# Shaping a minibinder against a winged helix-turn-helix regulator

The starting design is a 91-residue minibinder that rests its second and third helices against a winged helix-turn-helix transcriptional regulator from Spartinivicinus. The target sequence may be just one domain of that protein.

Target: MHKEDLGMSLVQFAALLTIAREEGQGITEVKDRLGLPKATGTRTITALTERAGPGKEGYGLVDVRFDPMDARRKGLYLNEAGKEFVAKYVNMI

Starting design: SEEEEELADELEEKIETMGGKIEKEISKIPNKKGRKIFRKFLRRGIRYLKRKIKRIRRGKNKNLKPLQAFAGAFLSNLLDLLQLKARRLNQ

Computed backbone of the complex, before any changes:
Amino acid sequence: MHKEDLGMSLVQFAALLTIAREEGQGITEVKDRLGLPKATGTRTITALTERAGPGKEGYGLVDVRFDPMDARRKGLYLNEAGKEFVAKYVNMI
Amino acid sequence: SEEEEELADELEEKIETMGGKIEKEISKIPNKKGRKIFRKFLRRGIRYLKRKIKRIRRGKNKNLKPLQAFAGAFLSNLLDLLQLKARRLNQ
């Protein structure tokens, strides 16, 4: 999937920027900041990870990582591809 | 409702103000491909927001609060991203 072309949806792009601004947020926090319903929020954020669903690749820009001090807490982080994606657009600025 | 109409007016004003600021920052991007991409997302975002506001004014949608949240996240995060490069260059 070519990341240079912003083929991602408007909502997916907004979610990516929200995560990039403050990494470590949970899925619920990002969903709430975007004003998204639970199901839509989950689908939007999952599409940014390596798997958007069964047999379907996501954009591969975001990782879900568990808090080492509390395994029940999950945080959203830009992975290496995500950092590169954001850096590419920042460098165009 | 009159309250919803007033809030819709406030949101439209914020969209116009923030949209103008974002367009100015996009125009400063030296890369033609970058300007095209960011303009595309800005215009799609504005079109989406305006369409939702129109539905609220017609009484077909009562969810102004989620729309305000999305608008804030989209517009402010986009502007912050564009201004981050400008701030670095001023140092």
């Amino acid at each position: 999937m070519h990341k240079e072309d912003l083929g991602m949806s408007l909502v997916q792009f907004a979610a990516l920027l929200t995560i990039a601004r403050e990494e470590g947020q949970g899925i619920t926090e990002v969903k709430d900041r975007l004003g998204l319903p639970k199901a839509t929020g989950t689908r939007t954020i999952t599409a940014l990870t390596e798997r958007a669903g069964p047999g379907k690749e996501g954009y591969g820009l975001v990782d879900v990582r568990f808090d080492p001090m509390d395994a029940r807490r999950k945080g959203l982080y830009l992975n290496e591809a995500g950092k590169e994606f954001v850096a590419k657009y920042v460098n165009m600025i | 409702s009159e309250e919803e109409e007033e809030l819709a007016d406030e949101l439209e004003e914020k969209i116009e103000t923030m949209g103008g600021k974002i367009e100015k920052e996009i125009s400063k991007i030296p890369n033609k491909k970058g300007r095209k991409i960011f303009r595309k997302f800005l215009r799609r975002g504005i079109r989406y927001l305006k369409r939702k506001i129109k539905r609220i004014r017609r009484g077909k949608n009562k969810n102004l609060k989620p729309l305000q949240a999305f608008a804030g996240a989209f517009l402010s995060n986009l502007l912050d991203l564009l201004q981050l490069k400008a701030r670095r260059l001023n140092q």

The binder's F41, Y48, F70 and F74 gather around target L10, while its N77 and D80 meet target R21. Binder I37, F38 and several other residues lie against the target's C-terminal end. All structures and rankings here are predictions about the interface, untested by experiment.

## Round 1

Q: Binder F74, on helix 3, packs against target L10 and A14. What follows from F to M at position 74?

A: The variant scores far below the start and has no reliable predicted pose. Methionine is also hydrophobic, so the broad, rigid ring may be what matters. F74 stays.

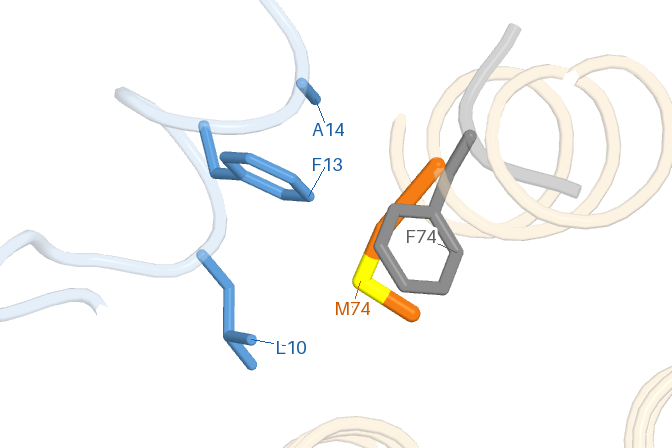
F to M at position 74 near target L10, F13 and A14, with the old side chain gray, the new one orange and target residues blue. These views use one predicted model apiece and draw its polar contacts as dashes; the text goes by what most predictions agree on, which may be fewer bonds.

## Round 2

Q: Binder F41, on helix 2, touches target L6, L10 and F13; binder L89, in a loop, has no stable contact. How do F to Q at position 41 and L to N at position 89 fare together?

A: The pair ranks better and becomes the running best. Q41 touches only target F13, and N89 remains uninvolved. Binder R44 now packs against target L10 and hydrogen-bonds to the M8 backbone, and binder F74 reaches target F13, though binder N31 loses target M92. A slimmer residue at 41 may let its neighbors settle, but neither replacement is tested alone.

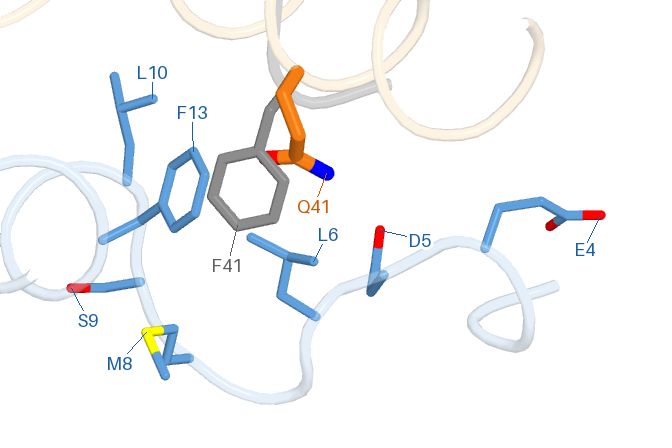
F to Q at position 41, with target residues including L6, L10 and F13.

## Round 3

Q: Binder N77, on helix 3, lies against target L17 and hydrogen-bonds to T18 and R21. What does N to D at position 77 do?

A: It scores above the running best and is carried forward. D77 keeps target L17 and T18 and forms salt bridges with R21 and R33, while binder A73 gains contact with R33. Aspartate adds negative charge with almost no change in shape, which probably suits the two arginines.

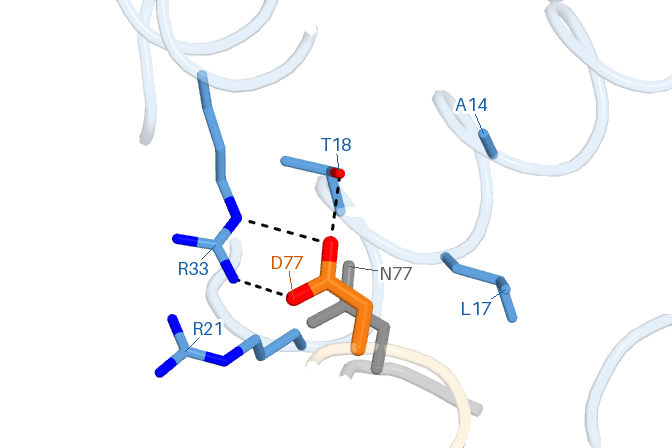
N to D at position 77, with target L17, T18, R21 and R33.

## Round 4

Q: Binder A73, on helix 3, now rests against target R33. What happens with A to I at position 73?

A: The design ranks far worse, and A73 is kept. No dependable pose emerges; a bulky, branched side chain may not fit where the helix passes close to the target.

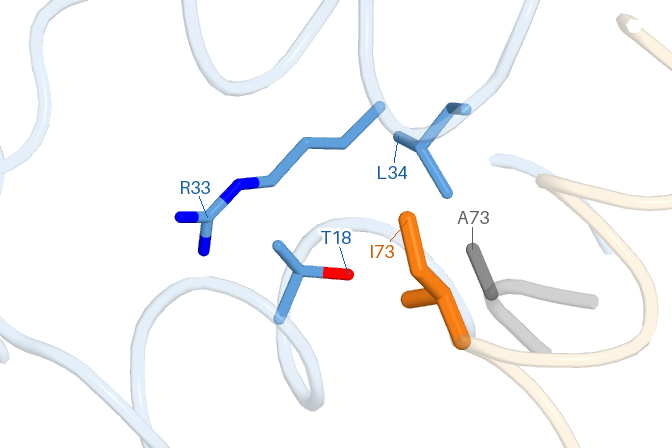
A to I at position 73, with target T18, R33 and L34.

## Round 5

Q: Binder I29, in a loop, touches target I93, and binder F74 covers target L10, F13 and A14. What comes of I to T at position 29 with F to D at position 74?

A: This pair falls far below the running best and is dropped. Its placement on the target is uncertain. Burying a charge in a hydrophobic patch is a likely cost, consistent with round 1's hint that the ring matters, though T29 may contribute.

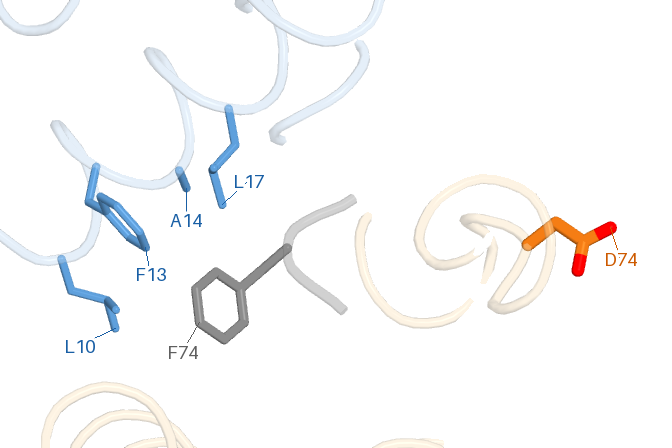
F to D at position 74, laid onto the earlier design's pose, with target L10, F13, A14 and L17.

## Round 6

Q: Binder N31, in a loop, grazes target M92. Binder R44, on helix 2, hydrogen-bonds to the target's M8 backbone and touches S9 and L10. How do N to E at position 31 and R to E at position 44 compare?

A: Together they rank worse, so both are discarded. Neither glutamate holds a contact. Glutamate cannot donate arginine's hydrogen bond, which plausibly explains the decline, although the replacements are not separated.

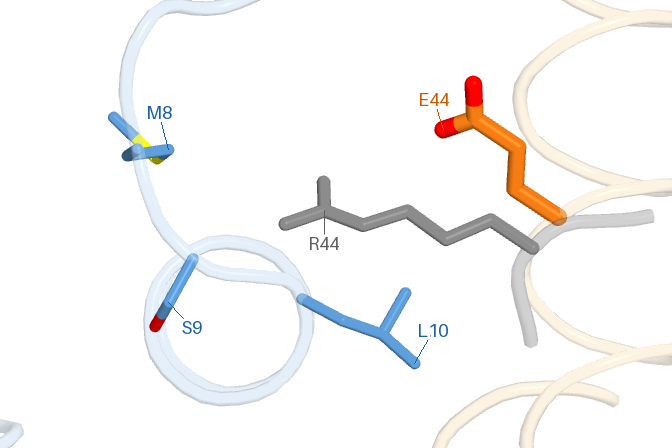
R to E at position 44, with target M8, S9 and L10.

## Round 7

Q: On helix 3, binder S76 brushes target R33, and binder D77 engages target L17, T18, R21 and R33. What is the effect of S to W at position 76 with D to E at position 77?

A: The result scores far below the running best and is set aside, with no trustworthy pose. Glutamate keeps the charge but reaches farther, and tryptophan adds considerable bulk. Either could disturb the fit around the arginines.

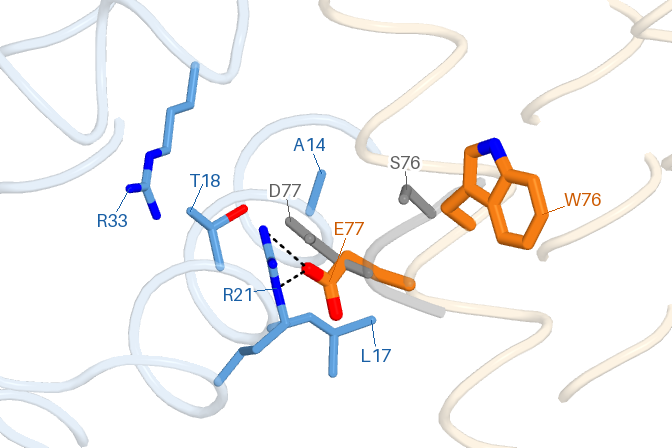
S to W at position 76 and D to E at position 77, with target L17, T18, R21 and R33.

## Round 8

Q: Binder R44 meets target M8, S9 and L10, while binder D80, on helix 3, forms a salt bridge with target R21. What about R to N at position 44 and D to Q at position 80?

A: The combination ranks worse, and neither is retained. N44 only skims target L10, Q80 lies against target R21 without a salt bridge, and binder I37 picks up target E4. Asparagine may be too short to reach the target backbone, but the lost charge at 80 could also count.

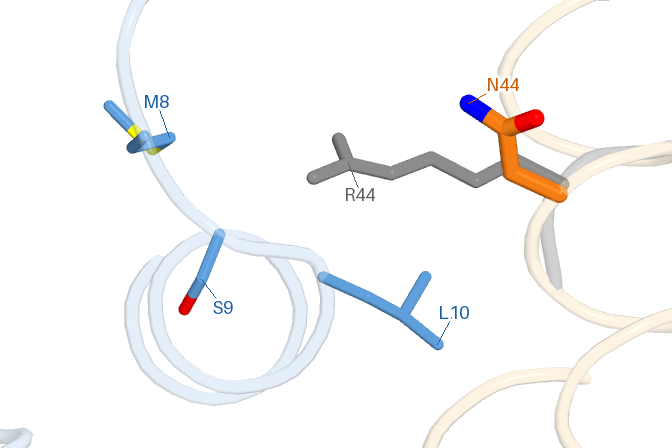
R to N at position 44, with target M8, S9 and L10.

## Round 9

Q: Binder D77 bridges target R21 and R33; binder L81, a turn along helix 3, lightly touches target L17 and V90. Where do D to G at position 77 and L to Y at position 81 leave the design?

A: It scores below the running best, which stands. Y81 packs against target V86 and V90 and hydrogen-bonds to the V86 backbone, but G77 only brushes target L17 and R21. Binder I37 and A73 also lose target M92 and R33, respectively. Removing aspartate's polar network probably outweighs anything tyrosine adds.

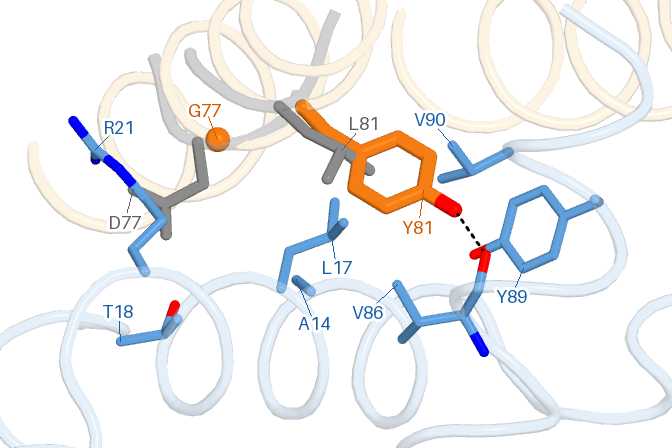
D to G at position 77 and L to Y at position 81, with target L17, T18, R21, V86 and V90.

## Round 10

Q: Binder A73 sets its methyl group against target R33. How does A to S at position 73 turn out?

A: Serine ranks worse, so alanine remains. S73 hydrogen-bonds to the target's R33 backbone, but binder D77 loses its salt bridge to that arginine. Taken with round 4, this suggests a site suited to something both small and nonpolar.

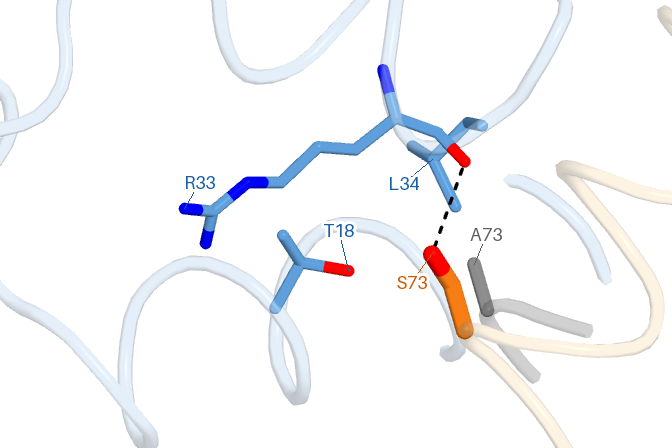
A to S at position 73, with target T18, R33 and L34.

## Round 11

Q: Binder F70, on helix 3, spans target L10, V11, A14 and L34, while binder N89 has no lasting contact. What results from F to M at position 70 and N to Q at position 89?

A: The variant scores below the running best and is not kept. M70 retains target V11 and L34 and adds L36, but gives up L10 and A14. Q89 stays out of contact, making the missing ring the likelier cause.

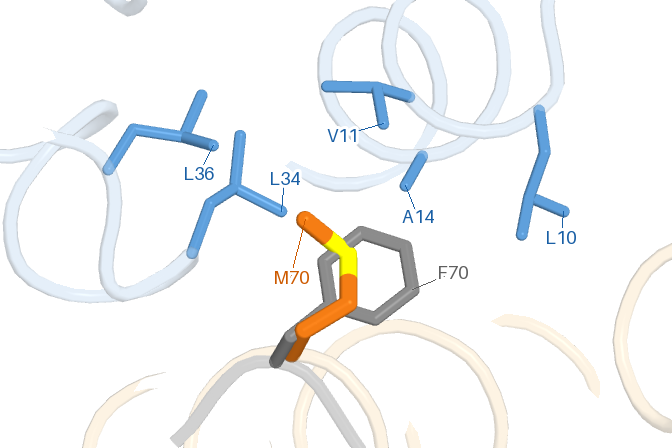
F to M at position 70, with target L10, V11, A14, L34 and L36.

## Round 12

Q: Binder E4, on helix 1, makes no consistent contact, and binder F38, on helix 2, touches target Y89 and I93. How does the design respond to E to I at position 4 and F to Y at position 38?

A: It ranks better, and both replacements enter the running best. Y38 loses target I93 but still packs against Y89 and now hydrogen-bonds to its backbone. Binder L81 also gains target Y89, while binder I4 stays clear of the target. The added hydroxyl is a plausible cause, though the pairing leaves that unproven.

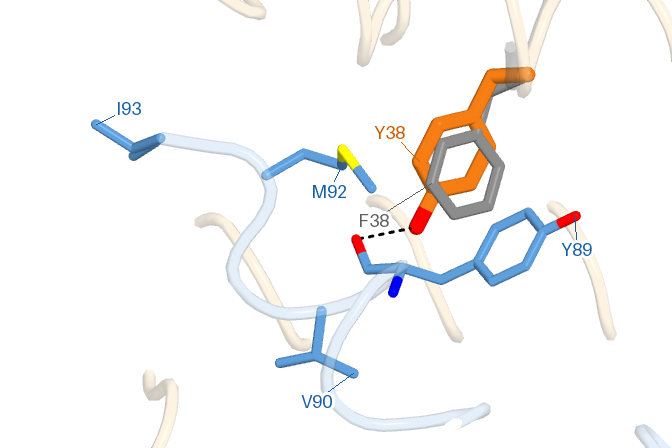
F to Y at position 38, with target Y89, V90, M92 and I93.

## Round 13

Q: Binder F70 still covers target L10, V11, A14 and L34. What does F to L at position 70 bring?

A: Leucine scores far below the running best, and F70 stays. L70 touches only target V11. Binder R44 loses its packing against target S9 and L10, and binder D77 leaves target L17. New contacts from binder Y38 to the target's V90 backbone and binder L49 to target L10 apparently cannot compensate. Like methionine, leucine seems unable to fill the ring's space.

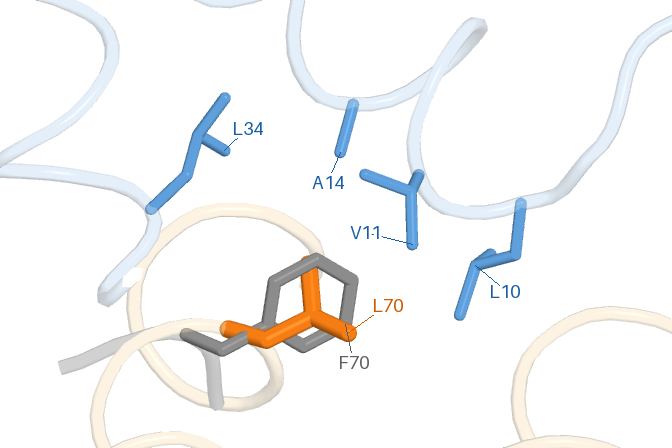
F to L at position 70, with target L10, V11, A14 and L34.

## Round 14

Q: On helix 3, binder A73 touches target R33 and binder L84 grazes target V90. What follows from A to P at position 73 with L to S at position 84?

A: The pair ranks far worse and is abandoned. The prediction yields no convincing pose. Proline breaks a helix's backbone hydrogen bonding and could distort this central stretch, though losing leucine may matter too.

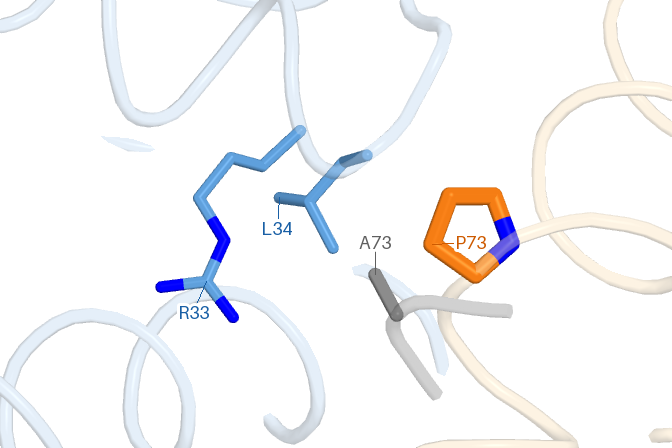
A to P at position 73, with target R33 and L34.

## Round 15

Q: Binder Q41 lies against target F13. What is the effect of Q to R at position 41?

A: The ranking is about level, and Q41 is retained. R41 also touches target F13. Small gains elsewhere, including a hydrogen bond from binder S76 to target R21, accompany losses such as binder Y38's bond to the target's Y89 backbone. The position seems to accept either flexible polar side chain.

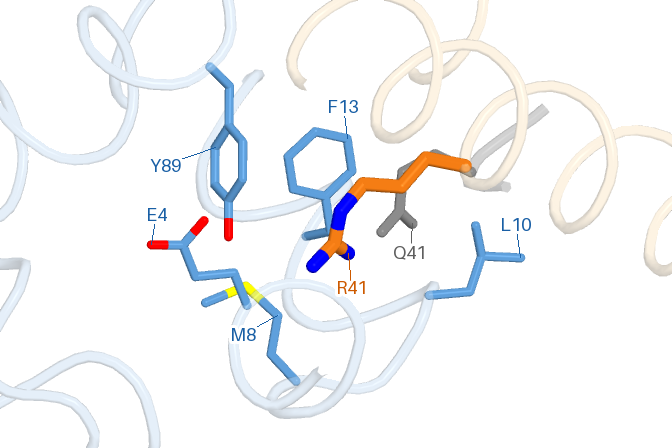
Q to R at position 41, with target E4, M8, L10, F13 and Y89.

## Round 16

Q: Binder D80 pairs with the charge of target R21. How does D to Y at position 80 fare?

A: It scores about the same, leaving the running best unchanged. Y80 packs against target R21, and binder S76 gains a hydrogen bond to it. These contacts may offset the missing salt bridge, which appears dispensable here.

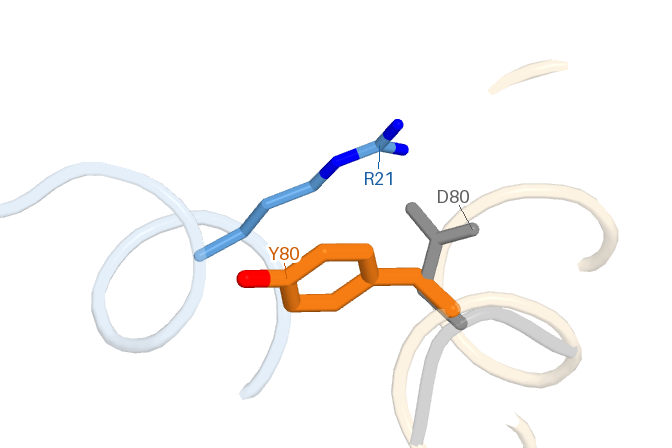
D to Y at position 80, with target R21.

## What this target wants

The best design comes from round 12. It ranks far better than the start and has a confident predicted interface, carrying I4, Y38, Q41, D77 and N89.

Final design: SEEIEELADELEEKIETMGGKIEKEISKIPNKKGRKIYRKQLRRGIRYLKRKIKRIRRGKNKNLKPLQAFAGAFLSDLLDLLQLKARRNNQ

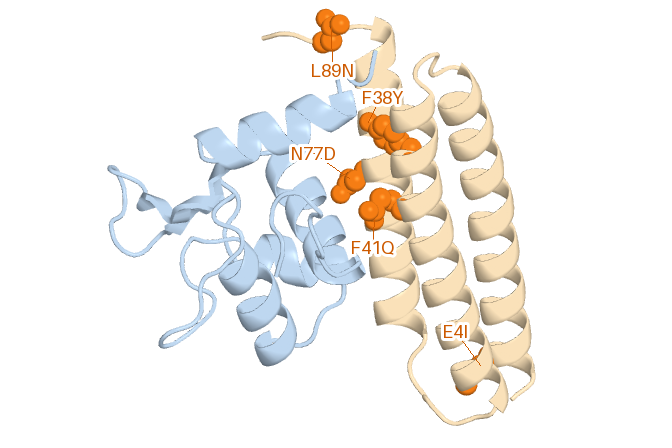
The whole final complex, with the target pale blue, the binder pale orange and side chains that differ from the start as orange spheres.

The predictions favor phenylalanines at binder positions 70 and 74, covering the hydrophobic surface of target L10, V11, F13, A14 and L34. They also favor aspartate at 77, reaching target T18, R21 and R33, with a small, nonpolar alanine at 73.

On weaker evidence, from paired replacements, they favor arginine at binder position 44 for the target's M8 backbone and tyrosine at 38 for its Y89 backbone. Position 41 accepts glutamine or arginine, and position 80 aspartate or tyrosine.

The predictions argue against exchanging either central phenylalanine for a nonaromatic side chain, or putting bulk or a hydroxyl at 73. Proline at 73, tryptophan at 76, and glutamate or glycine at 77 also look risky, though each appears only alongside another replacement.